# Reading the interface of a DUF458 domain-containing protein

A histidine on a target helix faces the binder, with a tryptophan one turn before it and an aspartate and a serine one turn after. Nearby strands and loops add an arginine, some greasy side chains and exposed backbone. The target is a DUF458 domain-containing protein from a Planctomycetota bacterium, and the binder is a small helical protein.

Target sequence: MWQTLTGDDVPDIAAAVRALCAGGGKAIHIGTDSKQRALSADYVTVIAVLDPGFGGRILYRRERAPRSRSLAEKLFREVALSLEAAGLLQQQGLEAVTVHVDANGDSKHESSRFVGALSGMVVGHGFHVRIKPEAWCATHVADSIAKDEMHRAA

Starting binder sequence: MSEEEEFEERFSELFRDIFRRLREIRREIKEKKDYKEVSRKVARKFKRAGEVFEKIIAAAFSKDLESLEKLLKEFDEIYEEIRRELRRR

Predicted structure:
Amino acid sequence: MWQTLTGDDVPDIAAAVRALCAGGGKAIHIGTDSKQRALSADYVTVIAVLDPGFGGRILYRRERAPRSRSLAEKLFREVALSLEAAGLLQQQGLEAVTVHVDANGDSKHESSRFVGALSGMVVGHGFHVRIKPEAWCATHVADSIAKDEMHRAA
Amino acid sequence: MSEEEEFEERFSELFRDIFRRLREIRREIKEKKDYKEVSRKVARKFKRAGEVFEKIIAAAFSKDLESLEKLLKEFDEIYEEIRRELRRR
């Protein structure tokens, strides 16, 4: 179930985003990050609709899964979840979507090994891509929600 | 780009603090709703606090530091008003 930052349910995410984008000039950003735990992982996907100079709207969905077996599995699942959300919006005519990927191109980071493949997935599906350090929707917003310890079962 | 990285890390900490405070308020609202009028006032302020939080996020990633400072003050004022109303019985 998609939610607002105050915890209200958003049962039809595509309709909600389309309403927010009415009038034009909005930027849609989607990012996913996860908190890996001993046996499970919480994946959080964020849709941020920004209205330059006027604010924004943040919608998110949390999904529990088994703990990832590798960095690769974690990163590809995160991108797959973002692409699922982006695809729902694209099917409703919302096309100018930027997908944020929680991976860094700098070779000192282990995730750099996957940046080409992950970016290629995003671009190949027809979306713009951002990676670290510009991927704020994943690295800061989704990450912060995923680390919310008050959300025990979520 | 250590200045941008420092700002973004500080913002992540700020985000989590605000998010946690809103989640705590939502939980308290669910647990302590004995007075319809107080509940209504709190619910309206809580909705506004969420709207201000969304503006804080947008201002932060637009690097609009002047708006960010103003919005953080507005959030704190709303938060304190909610806390006062929740302590009223």

Structures and outcomes alike are computed: a model's score for the predicted interface, not a laboratory test, sets each label. Whether any of these designs really binds is unknown.

The histidine is the target's H140. In the starting model, binder residues E8 and S12 on helix 1 hydrogen-bond to it, and F61 on helix 2 packs against it. Each candidate below changes the parent sequence, meaning the best design so far. Try to guess each answer before reading it.

## Around the target's R57 and H140

Candidate 1: on helix 2, what do the substitutions E54K and K55R do?

Prediction: the candidate ranks far worse, and the parent sequence stays. E54 forms a salt bridge with the target's R57 and hydrogen-bonds to the backbone of I58, while K55 only grazes F54 and G55. The new model gives no reliable placement, so no new contacts can be read. A likely reason is that K54 would set positive charge against R57.

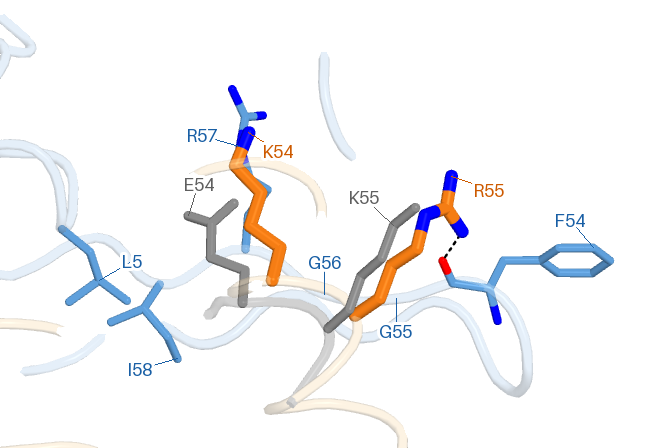
Close-up of E54K and K55R near the target's F54, R57 and I58, with old side chains gray, new ones orange and target residues blue. Here and below, any dashes link polar atoms that lie close in one sampled model; the text goes by what most predictions agree on, which may be fewer bonds.

Candidate 2: what if both acids turn nonpolar, with E8V on helix 1 and E54A on helix 2?

Prediction: predicted affinity falls, and the parent sequence is kept. V8 still packs on the target's H140 but loses E8's hydrogen bond. A54 still touches R57, without the salt bridge or the bond to the I58 backbone. K55 gains packing on G55. Probably, nonpolar side chains cannot replace those polar links, though the pair doesn't show which loss matters more.

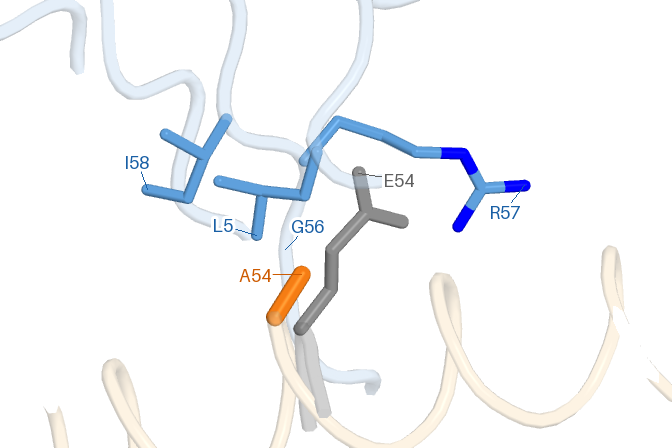
Close-up of E54A near the target's R57 and I58.

Candidate 3: how does the parent sequence take F15K on helix 1 with G50L on helix 2?

Prediction: this pair is expected to hurt badly, and it is not carried forward. F15 packs on the target's V141, S144 and I145; G50 makes only slight contact with T6. The modelled complex is no longer placed with confidence. Charged lysine is probably a poor match for greasy V141 and I145, but G50L may share the blame.

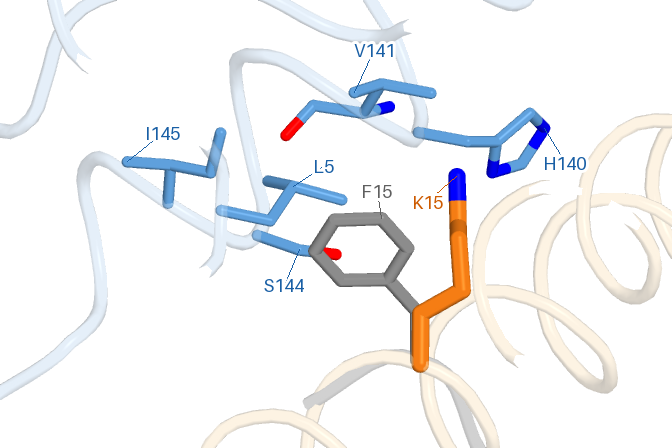
Close-up of F15K, laid onto the earlier design's pose, near the target's H140, V141, S144 and I145.

Candidate 4: can tyrosine serve at two helix 2 positions, through F46Y and E54Y?

Prediction: the candidate ranks far worse, so the parent sequence remains. F46 packs on the target's T6, and E54 holds R57 and the I58 backbone. With both tyrosines, the model finds no dependable arrangement. Tyrosine lacks the negative charge that pairs with R57, a plausible cause, while the share due to F46Y is unknown.

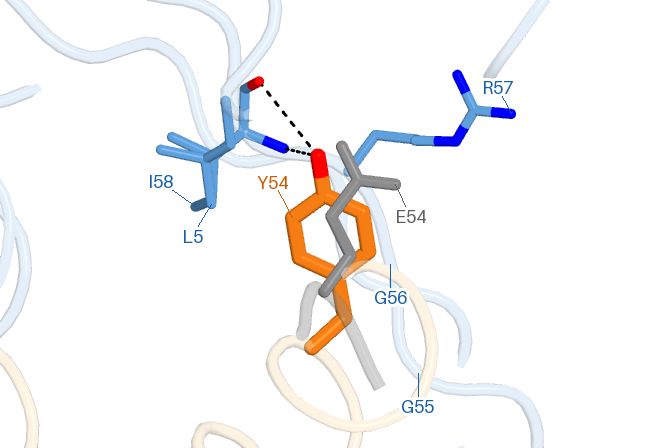
Close-up of E54Y near the target's R57 and I58.

Candidate 5: what if the acid is kept but shortened, E54D, alongside F61N, also on helix 2?

Prediction: predicted binding is greatly reduced, and the parent sequence stands. Aspartate keeps the charge of E54 but is shorter, so it may not reach R57 as well. F61N also swaps an aromatic ring, which packs on the target's W136 and H140, for a small polar group. The pose is too uncertain to separate the two effects.

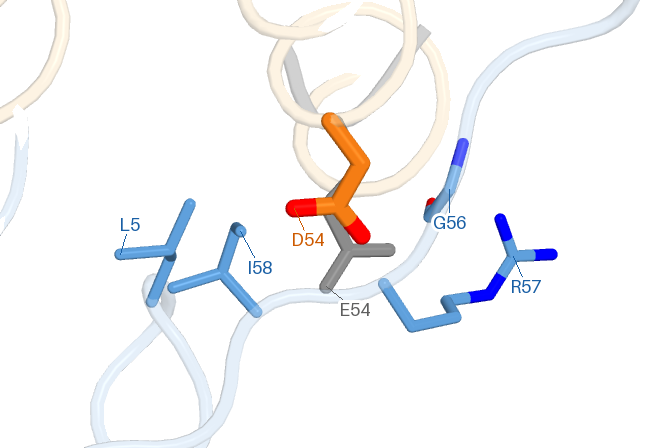
Close-up of E54D near the target's R57 and I58.

## Along helix 1 and out to the target's F54

Candidate 6: what follows from removing two positive charges, with R27V on helix 1 and K55L on helix 2?

Prediction: it ranks worse, and the parent sequence is retained. R27 has only a marginal contact with the target's M150, which V27 loses; L55 grazes F54 and G55 much as K55 did. Elsewhere, E4 gains P133, the backbone of S12 bonds to S144, and F15 trades S144 and I145 for H140. R26 loses its bond to the G7 backbone. These mixed shifts do not clearly explain the result.

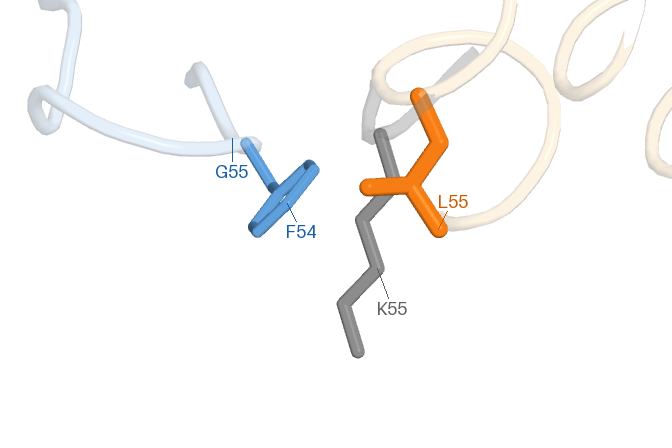
Close-up of K55L near the target's F54 and G55.

Candidate 7: what if two charged helix 1 residues become neutral, through E8Q and R23Q?

Prediction: predicted affinity rises, and this candidate becomes the parent sequence. Q8 keeps E8's packing on the target's H140 but not, in this model, its hydrogen bond. Q23 gives up R23's bond to Y60 and packing on H151, and instead bonds to the L5 backbone and packs on M150. R26 gains a bond to Q3, I57 gains V141, and F15 moves from V141, S144 and I145 to H140. Glutamine can hydrogen-bond without a charge, which may help, but neither substitution is isolated.

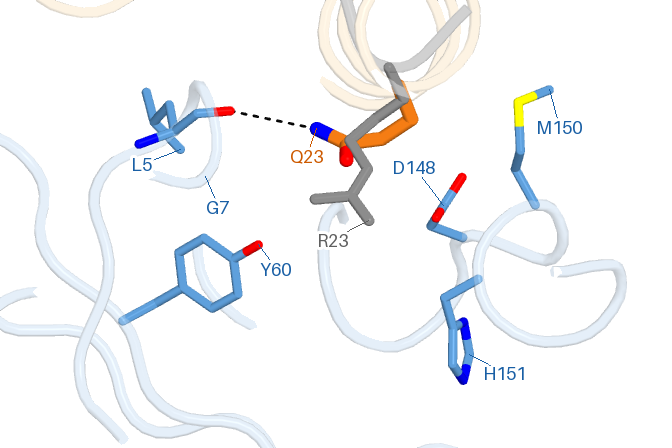
Close-up of R23Q near the target's L5, Y60, M150 and H151.

Candidate 8: at the end of helix 2, what do F61H and S62Y do?

Prediction: the pair is expected to help, and it is carried forward as the parent sequence. H61 keeps F61's packing on the target's W136 but drops H140, which F11 now covers. S62 had no steady contact, whereas Y62 packs on L50 and P52. F15 also gains V141, and F19 gains S144. The added aromatic surface of Y62 is a reasonable explanation, though F61H came with it.

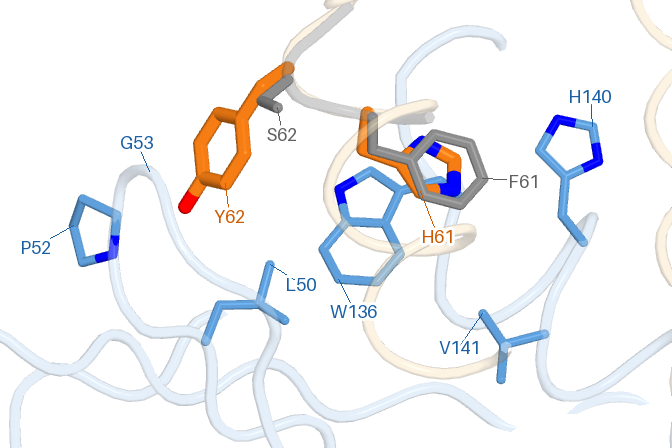
Close-up of F61H and S62Y near the target's L50, P52, W136 and H140.

Candidate 9: does anything change with K33E on helix 1 and S67A on helix 3?

Prediction: predicted binding is essentially unchanged, and the parent sequence stays. Neither position has a steady target contact before or after. The one recorded loss is E54's packing on the target's G56. Residues this far from the target probably have little direct say.

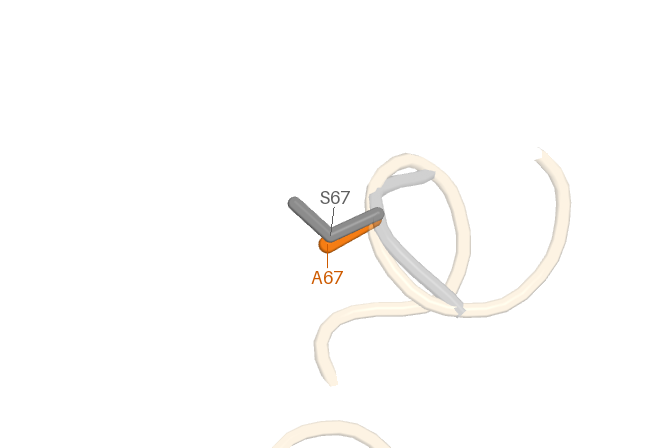
Close-up of S67A, with no target residue close enough to be drawn.

## Between the target's H140 and T6

Candidate 10: what do Q8H on helix 1 and E54L on helix 2 do to the parent sequence?

Prediction: the candidate ranks far worse and is set aside. In the parent model, Q8 both packs on and hydrogen-bonds to the target's H140. E54 packs on G56, R57 and I58, with its salt bridge and backbone bond intact. No trustworthy pose emerges after the change. Leucine cannot offer R57 a negative charge, a likely part of the problem, but Q8H is not cleared.

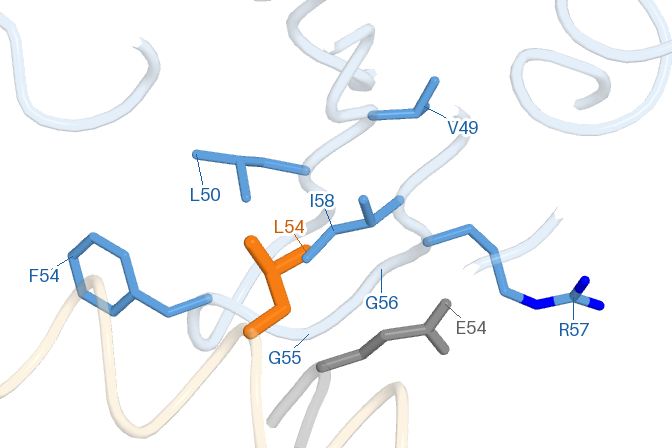
Close-up of E54L near the target's G56, R57 and I58.

Candidate 11: are leucines good stand-ins on helix 2, in F46L and I57L?

Prediction: predicted affinity falls sharply, so the parent sequence holds. L46 merely brushes the target's T6, where F46 packs. L57 keeps I58 but loses W136 and V141. F15 swaps H140 for S144 and I145, S12 gains H140, F19 loses S144, and E54 loses its packing on I58. Both leucines are nonpolar, so the difference may lie in size and shape.

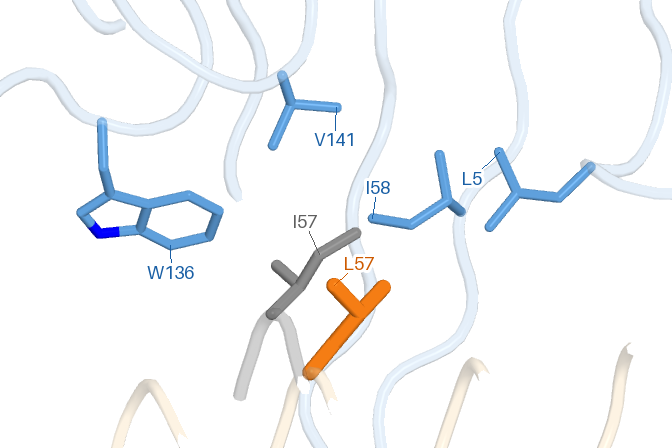
Close-up of I57L near the target's I58, W136 and V141.

Candidate 12: on helix 1, what comes of Q8T together with R26Y?

Prediction: it ranks far worse, and the parent sequence is unchanged. T8 packs on the target's H140 without Q8's hydrogen bond. Y26 packs on T6 and G7 but loses R26's bond to Q3. The S12 backbone gains a bond to S144, R27 gains one to the M150 backbone, and F19 trades S144 for H151; I57 loses W136. Losing two polar links may outweigh the gains.

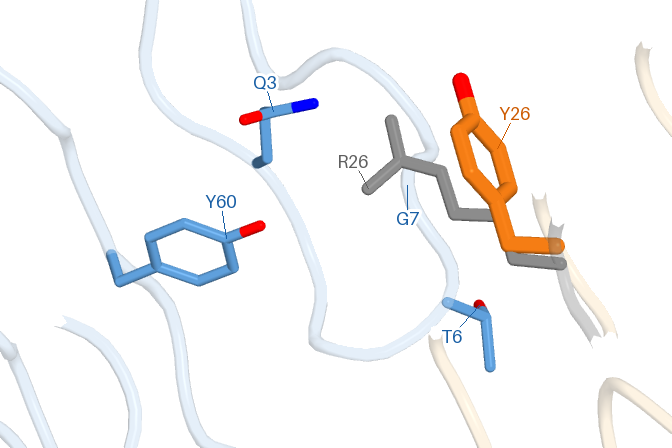
Close-up of R26Y near the target's Q3, T6, G7 and Y60.

Candidate 13: what if a phenylalanine and a glutamate trade places between helices, through E24F and F46E?

Prediction: this is expected to hurt greatly, and the parent sequence remains. F24 loses E24's packing on the target's M150, and E46 hardly meets T6. E5 gains P133, and E4 packs on E134 despite their like charges. R16 loses S144, Q23 its bond to the L5 backbone, and R26 its bond to Q3. A charged side chain probably fills F46's packing role poorly, though E24F may contribute.

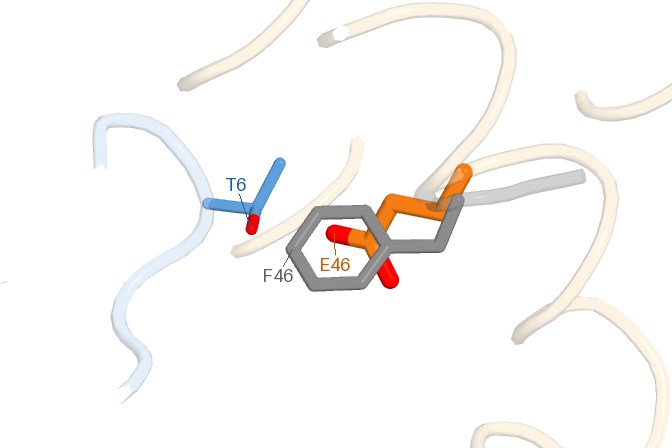
Close-up of F46E near the target's T6.

## The target helix from P133 to K147

Candidate 14: what do the neighboring helix 1 substitutions F15V and R16H do?

Prediction: predicted binding is improved, and this candidate becomes the parent sequence. V15, though smaller, still packs on the target's H140 and V141. R16 has a salt bridge with D143 but also sits near K147, a like charge. H16 hydrogen-bonds to D143 and S144 instead. E4 and E5 gain packing on E134 and P133, while I57 loses V141. Easing the repulsion from K147 may help, but the pair is not separated.

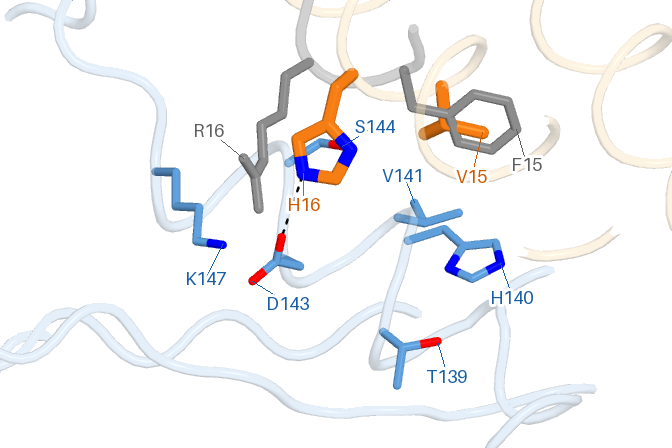
Close-up of F15V and R16H near the target's H140, V141, D143, S144 and K147.

Candidate 15: does more nonpolar character suit helix 1, with Q8M and F11V?

Prediction: the candidate ranks far worse, and the parent sequence stays. M8 keeps the backbone's hydrogen bond to the target's H140 and packs there, but loses the side-chain bond and the packing on P133 and E134. V11 keeps H140 but loses W136. E4, E5 and V15 lose E134, P133 and H140 in turn, despite gains by H16 on K147, K55 on G55 and I57 on V141. Lost polar and aromatic contacts are the probable cause.

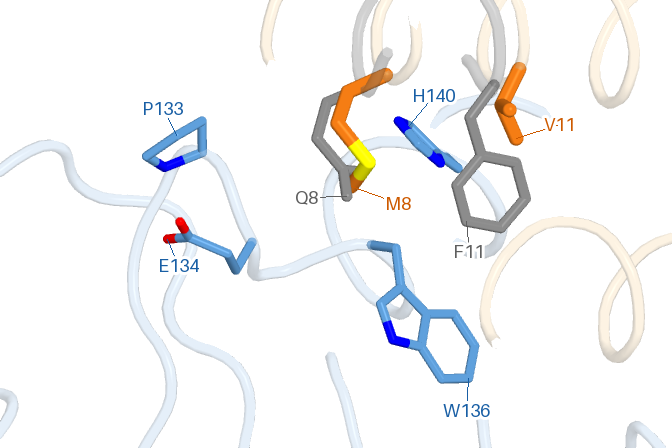
Close-up of Q8M and F11V near the target's P133, E134, W136 and H140.

Candidate 16: can helix 2 take larger aromatic side chains, in E54F and I57Y?

Prediction: predicted binding is greatly reduced, and the parent sequence is kept. E54 has its salt bridge with the target's R57 and its bond to the I58 backbone, and I57 packs on I58 and W136. The new complex cannot be placed reliably. F54 brings no charge for R57, and Y57 may be too bulky, but the two are not separated.

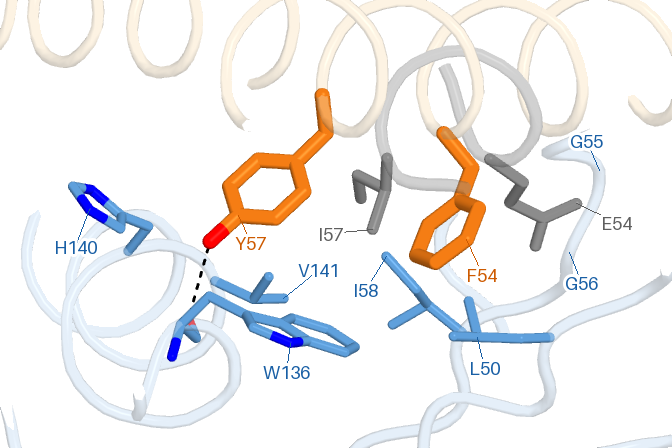
Close-up of E54F and I57Y near the target's G56, I58, W136 and H140.

## The whole interface

The best design overall is candidate 14, which is predicted to rank far better than the start. It carries E8Q, F15V, R16H, R23Q, F61H and S62Y.

Final binder sequence: MSEEEEFQERFSELVHDIFRRLQEIRREIKEKKDYKEVSRKVARKFKRAGEVFEKIIAAAHYKDLESLEKLLKEFDEIYEEIRRELRRR

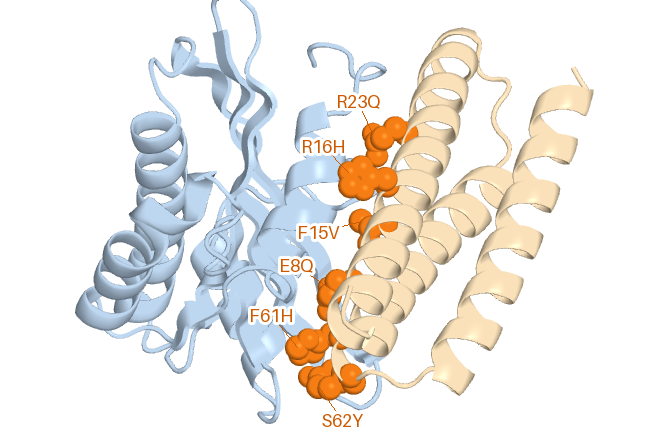
The whole final complex, with the target pale blue, the binder pale orange and side chains that differ from the start shown as orange spheres.

## What this target wants from a binder

The predictions favor a long acid at binder position 54, facing the target's R57 and the I58 backbone. Lysine, alanine, tyrosine, aspartate, leucine and phenylalanine all rank worse there, though each came with a second substitution.

Toward H140, they favor glutamine at position 8. Valine, histidine, threonine and methionine appear only in losing pairs. A polar side chain seems useful, yet polarity alone is not enough. Phenylalanine at 11 covers W136 and H140, and valine at 15 suffices beside H140 and V141, where lysine looks unsuitable. Histidine at 16 suits D143 and S144, near K147.

On helix 2, phenylalanine at 46 against T6 and isoleucine at 57 against I58 and W136 look worth keeping, since every replacement tried ranks far worse, always in a pair. Histidine at 61 and tyrosine at 62 give aromatic cover over W136, L50 and P52. Near the L5 and Q3 loop, glutamine at 23 and arginine at 26 supply hydrogen bonds.

What to avoid, on these predictions, is losing the negative charge opposite R57, putting charge where F15 or F46 packs, or assuming that any greasy side chain can replace another. Positions without target contact, such as 33, offer little to gain.